# Fitting a nanobody to a bacterial RidA family protein

The site on this bacterial RidA family protein poses a problem of mixed chemistry. Exposed prolines and aromatic rings sit near an acidic loop and a few basic side chains, so a binder has to cover nonpolar surface while accommodating charges of both signs. Here the binder is a nanobody, and each candidate adds mutations to the working design, the best so far. Every structure and every effect on binding is computed, not measured.

Target sequence: MRREKVSSPSPWEHQYAYCRARRVGPMVFVAGTVAVDESGQVVGAGDVAEQARFIFRKIAAALRQCDAELADVVRTRMYLRDISQLDAVGAVHAEVFRDIVPVATGVEVSGLAGEGVDIEIEVDAVVSADPVFG

Starting nanobody: QVQLVESGGGLVQAGGSLRLSCAASGFTFSNSAMAWYRQAPGKEREWVAAIDLKTGITRYADSVKGRFTISRDNAKNTVYLQMNSLKPEDTAVYYCNVAPYPHWDSDGAYWGQGTQVTVSA

Structure prediction before any mutation:
Amino acid sequence: MRREKVSSPSPWEHQYAYCRARRVGPMVFVAGTVAVDESGQVVGAGDVAEQARFIFRKIAAALRQCDAELADVVRTRMYLRDISQLDAVGAVHAEVFRDIVPVATGVEVSGLAGEGVDIEIEVDAVVSADPVFG
Amino acid sequence: QVQLVESGGGLVQAGGSLRLSCAASGFTFSNSAMAWYRQAPGKEREWVAAIDLKTGITRYADSVKGRFTISRDNAKNTVYLQMNSLKPEDTAVYYCNVAPYPHWDSDGAYWGQGTQVTVSA
């Protein structure tokens, strides 16, 4: 069975023993992702829709390292600082997943690490040439 | 502007000791994670040790456990790598890096210029 991990140079990954993404056979799991660029700056501060768009670009890049694409996503989980922003995030989700239609969760959380981070997203993907895994 | 300056590299005999320093500026030191990596000629950069600068909790690569110690001085915004029982296989350019944002999805890591460590037989 295919088993891979995608790591970044972040000291956090080694500190707390996690990775960016894992692939196990056809299944790909992408870690919680926020709108922080490679320089450590928040992209889209004060604009949750811009943050979500950046996050999905980061998730797409992580999926490609596992030979997967956004089209393979079957589940999204979105953790918001402020649930009143759910419709704004939902509009971005619709743009990205129009023909993919994953199951989705959007909820408010009591905290997200880091100033300026308004949303965190994780996804699960399944890479299959046959819907019955055949 | 995030800046990291490594120092303390040099030539040392096998079995010897060396202490590296990484002086940091331009970010909130105590909310960050920092690490040492090394790169030997012709090899990929590999992780050596990491520290959560808020809590002081450390982690080590198996190849250096028991020989190397990462530590911090928050008052000086500096991270250290104490390297004991050095082996020729430890010869490399040593880089410090930082994730200057407290969220675990901080893909941005700033790197220093590196400091050469050479361990002679």

Numbering runs sequentially along each chain, without an antibody scheme, and mutations always refer to the binder. At the start, binder CDR1, CDR2 and framework residues gather around the target's P9 to Y16 stretch, while CDR3 reaches toward target Y18, V34 and K58.

## The proline-rich edge and its aromatic neighbor

The first candidate is A109V, at a CDR3 alanine that rests on target P9. Binding to the target under A109V is predicted to be improved, and the valine enters the working design. It lies against target S10, while binder Y37 settles on P9 and binder A99 and P102 gain contacts with target W12. CDR2 loses hydrogen bonds to target Q15 and Y16. The branched side chain may seat CDR3 more snugly, outweighing that loss.

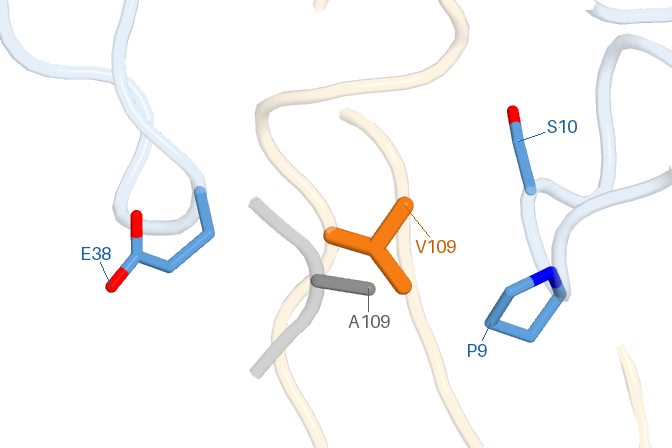
A109V beside target P9, S10 and E38, with the old side chain gray, the new one orange and target residues blue. In every panel, a dashed line is a polar contact in that particular model; the text follows the consensus of the predictions, so the two can differ.

N31L/D52F changes a CDR1 asparagine that grazes target W12 and a CDR2 aspartate that lies against target W12 and Q15. In our computational screen, the pair is predicted to weaken binding, and it is dropped. Both replacements keep the same partners, so the contacts do not explain the decline. The added hydrophobic bulk finds nothing new to cover.

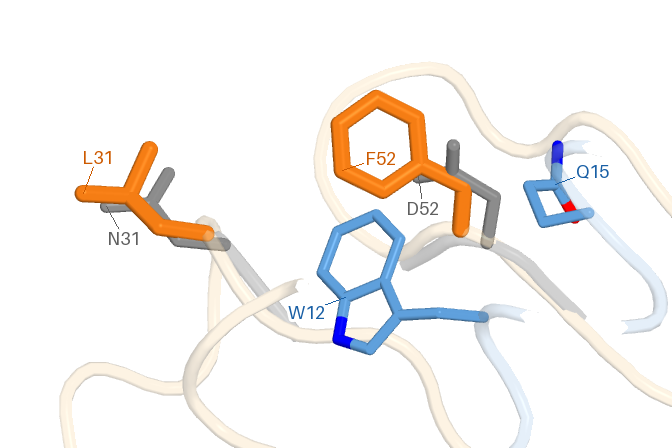
D52F and N31L near target W12 and Q15.

## CDR3 among the target's charges

D107E lengthens a CDR3 aspartate that touches target D37 and E38 and forms a salt bridge with target K58. The mutation likely disfavors complex formation in the model and is not kept. The glutamate still touches K58 but loses the salt bridge, and its charge sits close to E38. Repulsion without a compensating ion pair is a plausible cause.

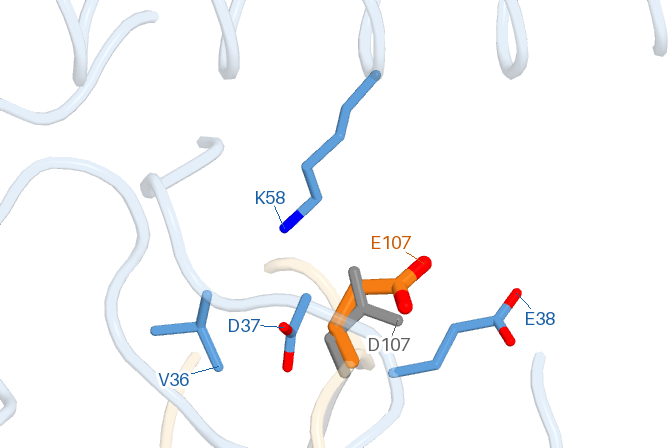
D107E among target V36, D37, E38 and K58.

I51P/D105R alters CDR2 I51, which only brushes target Q15, and CDR3 D105. That aspartate lies against target R20 and T33, hydrogen-bonds to the backbone of target G32 and V34, and pairs with target K58. Predicted binding under I51P/D105R is severely impaired, and both are discarded. R105 turns toward target V34 and A113 and loses the salt bridge. P51 makes a backbone hydrogen bond to Q15, but binder I57 loses its own. Charge reversal beside R20 and K58 is a reasonable suspect, though proline could also strain CDR2.

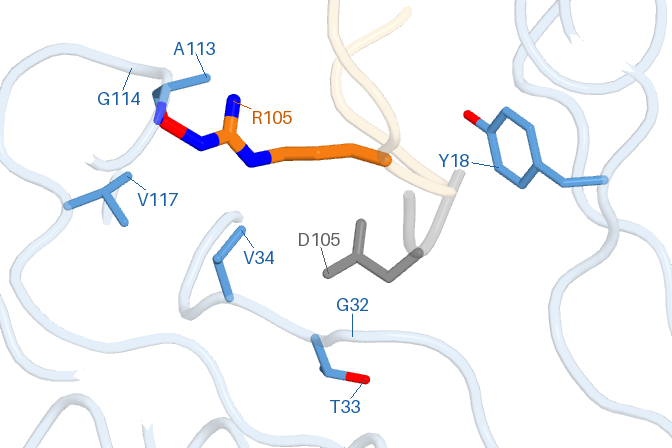
D105R with target Y18, G32, T33, V34 and A113.

D52N/D107A removes two binder carboxylates, one against target W12 and Q15, the other beside target D37 and E38 and paired with target K58. Our screen predicts stronger binding, and both mutations join the working design. N52 keeps the aspartate's partners, while A107 gives up the salt bridge and rests on target V36. Taking negative charge away from the acidic loop may be worth more than the ion pair, but neither mutation is tested alone.

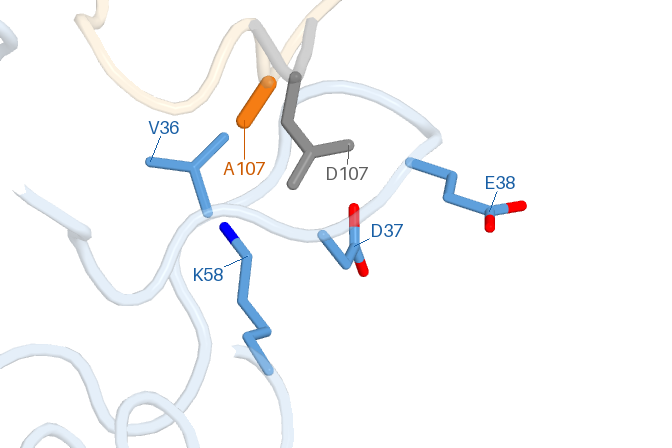
D107A beside target V36, D37, E38 and K58.

S106Q replaces a CDR3 serine that hydrogen-bonds to target S8 and E13. It is expected to disfavor complex formation, so the serine stays. The glutamine bonds to target R20 instead, and binder D105 loses its backbone hydrogen bond to target G32. The longer side chain appears to overshoot the serine's partners and disturb its neighbor, which new contacts elsewhere do not offset.

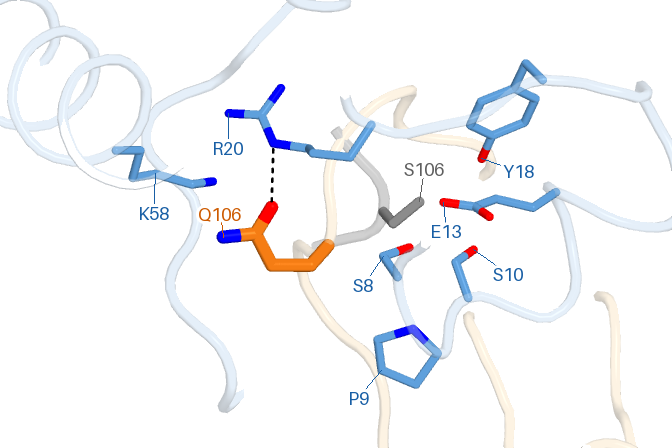
S106Q with target S8, E13, Y18 and R20.

D105W/G108F puts aromatic rings in place of the aspartate paired with target K58 and a CDR3 glycine that skims the target loop from V36 to G40. Modelled binding under this pair is greatly impaired, and it is set aside. F108 reaches target E38 and S39, but W105 retains only a contact with target G32, and binder P102 leaves target W12 and Y16. Losing the aspartate's polar network, the glycine's flexibility or both could unseat the loop.

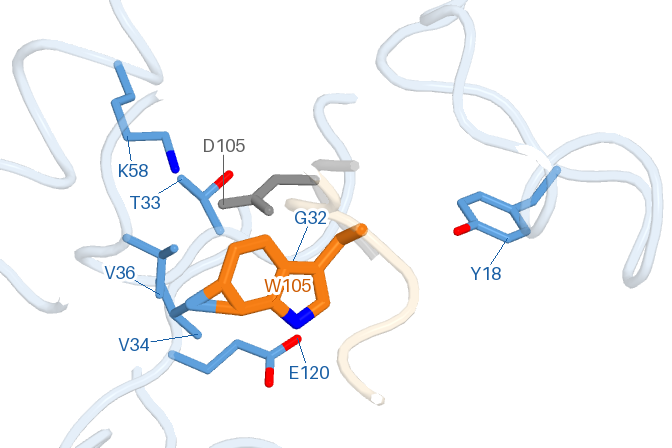
D105W with target G32, T33, V34 and K58.

Y110R changes a CDR3 tyrosine that lies on target S39 and G40 and hydrogen-bonds to the S39 backbone. The screen predicts essentially unchanged binding, and the working design keeps tyrosine. Arginine still touches S39, without the hydrogen bond, and forms no salt bridge with nearby target E38. This position seems tolerant.

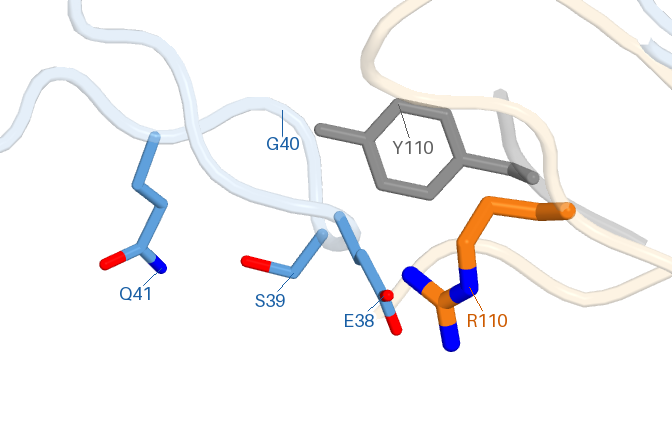
Y110R beside target E38, S39, G40 and Q41.

## The valine patch and the loops around it

K54R/H103Y combines a CDR2 lysine that has no steady target contact with a CDR3 histidine that covers target V34 and V36 and makes a backbone hydrogen bond to target Y18. The pair likely favors complex formation in the model, and both are carried forward. R54 reaches target W12, while Y103 keeps the histidine's contacts and extends to target G114. A larger ring plausibly covers this nonpolar patch better, although this candidate alone cannot divide the credit.

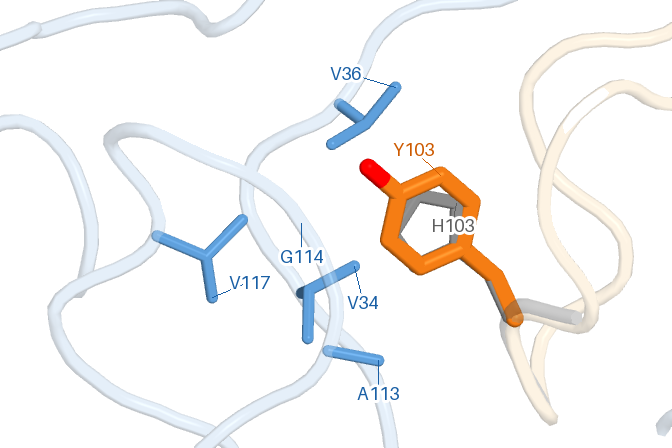
H103Y against target V34, V36, A113 and G114.

P100K/A107K introduces lysines in CDR3, where P100 lightly touches target W12 and A107 sits on target V36. Binding under P100K/A107K is predicted to be impaired, and neither is retained. K100 remains marginal. K107 forms a salt bridge with target E38 but also lies against the like-charged target K58. That proximity, or the loss of proline's rigidity, may outweigh the new ion pair.

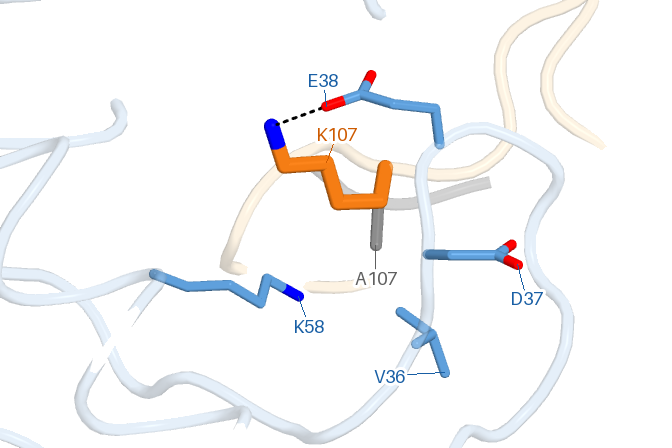
A107K among target V36, D37, E38 and K58.

R54I/D105Y replaces the arginine on target W12 and the aspartate held by target G32, V34 and K58. In the screen, it is predicted to weaken binding sharply, and the working design stands. I54 still touches W12. Y105 shifts toward target V34 and A113 without the salt bridge, and binder P102 again leaves target W12 and Y16. Every replacement of D105 loses the K58 pairing and fares badly, which implicates the aspartate, though each comes with a second mutation.

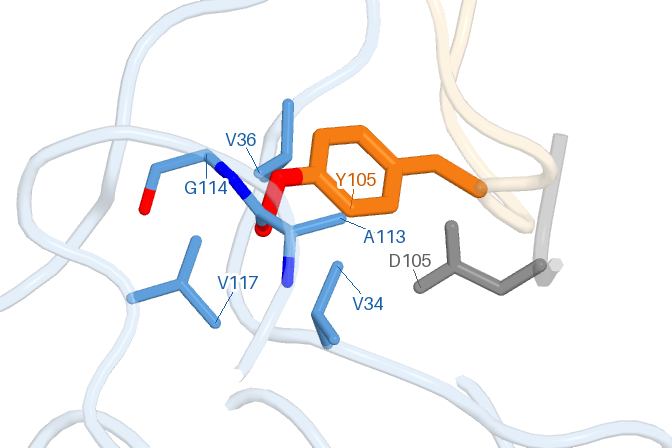
D105Y near target V34, V36, A113 and G114, with the old binder laid onto the new pose.

## Around the target's exposed tryptophan

S32I/R59K changes two peripheral residues: CDR1 S32 grazes target W12, and CDR2 R59 grazes target H14 and Q15. The pair is expected to disfavor complex formation and is dropped. Both new side chains stay just as peripheral, while binder R54 loses contact with W12. These small differences offer no clear explanation.

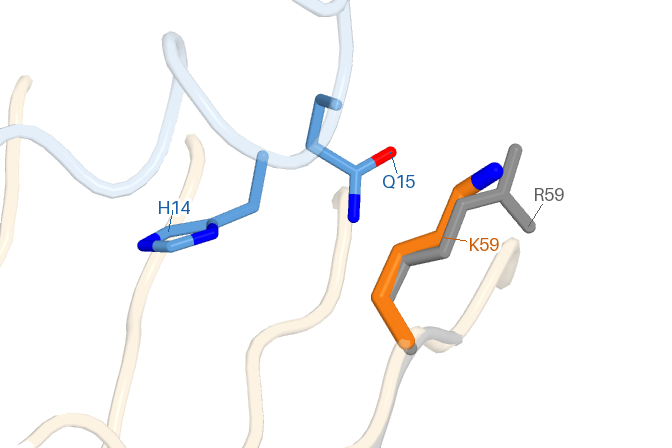
R59K near target H14 and Q15.

A33V/W104F enlarges a CDR1 alanine against target P11 and W12 and shrinks a CDR3 tryptophan against target Y16 and Y18. Computed binding under this pair is strongly impaired, so both are rejected. F104 keeps the same aromatic partners. V33 additionally touches target Q15, while binder N52 and R54 both lose W12. The valine may wedge CDR2 away, though the smaller ring at 104 could also cost buried surface.

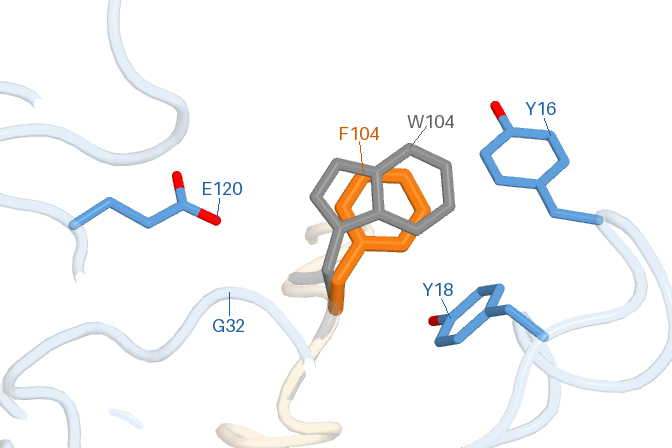
W104F with target Y16, Y18, G32 and E120.

R54K restores the original lysine in place of the arginine touching target W12. Our screen predicts about the same binding, and arginine remains in the working design. The lysine has no steady target contact, so the arginine's interaction appears dispensable. Because this candidate retains Y103, it points to H103Y as the main source of the earlier paired gain.

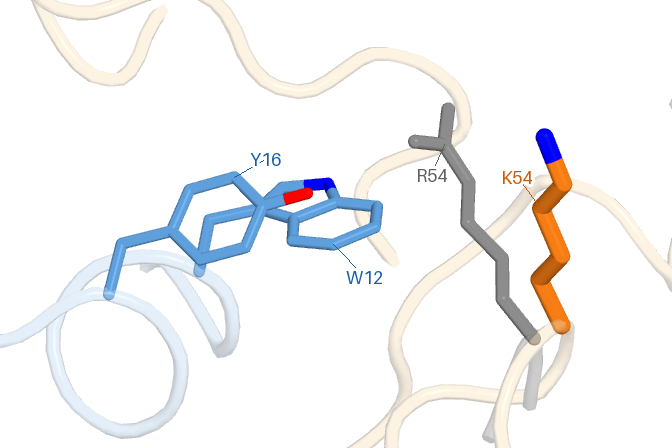
R54K near target W12 and Y16.

A33L/A107V enlarges two binder alanines, one on target P11 and W12, the other on target V36. In the model it likely disfavors complex formation by a wide margin, and it is discarded. V107 adds a contact with target D37. L33 reaches target Q15, while binder N52 loses W12 and Q15 and binder R54 loses W12. The resemblance to the A33V candidate suggests crowding at position 33, although neither isolates it.

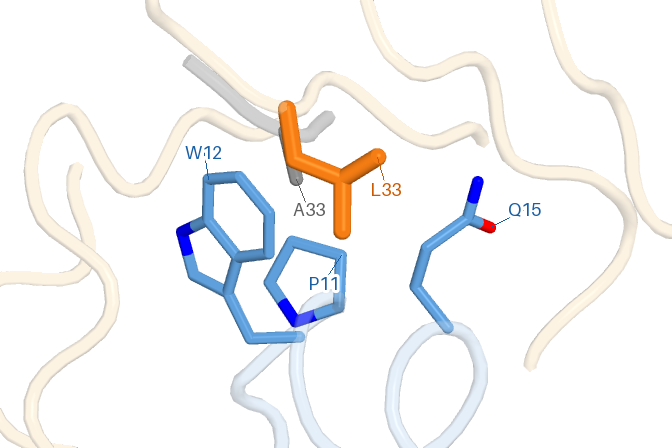
A33L against target P11, W12 and Q15.

## Along the CDR3 contact surface

N31Q/A107Y lengthens the CDR1 asparagine at the fringe of target W12 and replaces the alanine on target V36. Binding under N31Q/A107Y is predicted to be roughly preserved, and the pair is not adopted. Q31 stays at the fringe. Y107 spreads across target V36, D37, E38 and K58, while binder Y103 loses target G114. There appears to be room for a large neutral side chain at 107, with no evident net benefit.

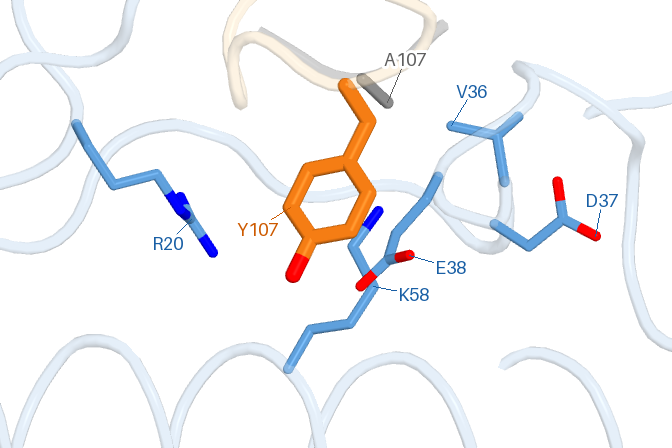
A107Y with target R20, V36, D37, E38 and K58.

A99V adds bulk to a CDR3 alanine that rests on target P11 and makes a backbone hydrogen bond to target W12. The screen predicts weaker binding, so alanine stays. Valine keeps that bond and touches target S10, P11 and W12, but binder Y101 loses its own backbone bond to W12. The extra methyl groups probably nudge the adjoining backbone out of place.

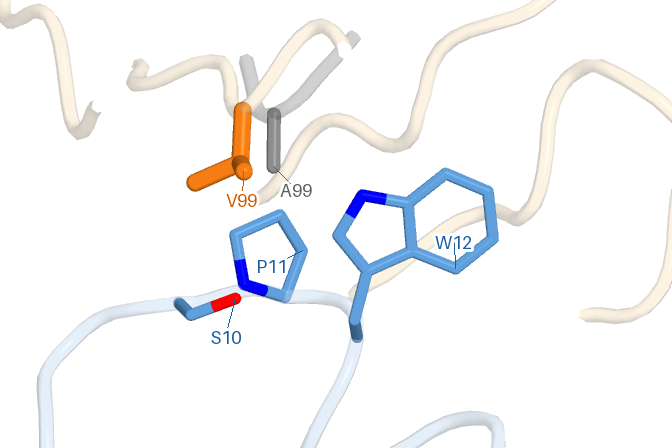
A99V against target S10, P11 and W12.

P102N/Y103L changes the CDR3 proline on target W12 and Y16 and the tyrosine on target V34, V36 and G114. The pair is expected to disfavor complex formation strongly and is not kept. N102 retains the proline's partners and adds a hydrogen bond to target Y18. L103 keeps the valines and its backbone bond to Y18, trading G114 for target A113. The contacts hardly account for so large a drop; lost loop rigidity and lost aromatic surface are both possible causes.

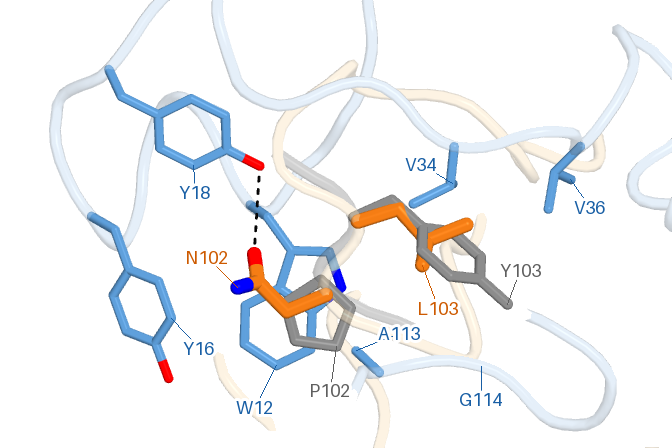
Y103L and P102N with target W12, Y16, Y18, V34 and V36.

## What this target wants

The best design overall carries D52N/K54R/H103Y/D107A/A109V. It is predicted to bind far better than the starting nanobody, with a confidently modelled interface.

Final nanobody: QVQLVESGGGLVQAGGSLRLSCAASGFTFSNSAMAWYRQAPGKEREWVAAINLRTGITRYADSVKGRFTISRDNAKNTVYLQMNSLKPEDTAVYYCNVAPYPYWDSAGVYWGQGTQVTVSA

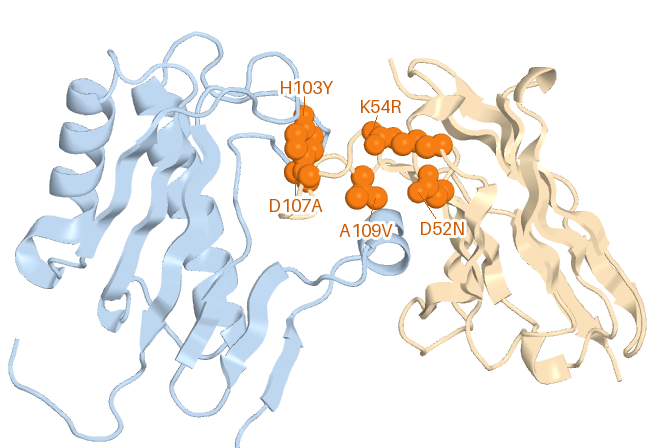
The whole final complex, with the target pale blue, the binder pale orange and side chains that differ from the start as orange spheres.

Around target P11 and W12, the predictions favor small side chains: alanine at binder 99 and probably at 33, leaving room for binder N52 and the CDR3 backbone to meet the tryptophan. Binder V109 suits target S10, with framework Y37 and W111 covering target P9.

In the middle of CDR3, they favor tyrosine at 103 over the target's V34 and V36 patch, and keeping P102 and W104 against the target's aromatic rings. The polar positions appear to need short side chains, with binder D105 paired to target K58 and binder S106 bonded to target S8 and E13. Beside the acidic loop, a neutral residue at 107 fares best, and alanine suffices. Binder 54 and 110 tolerate the single substitutions tried.

The predictions argue against bulk at 33 and 99, replacing D105, lengthening S106 and placing a long charged side chain at 107. At this site, an added contact often comes at the cost of one that a neighboring residue already makes.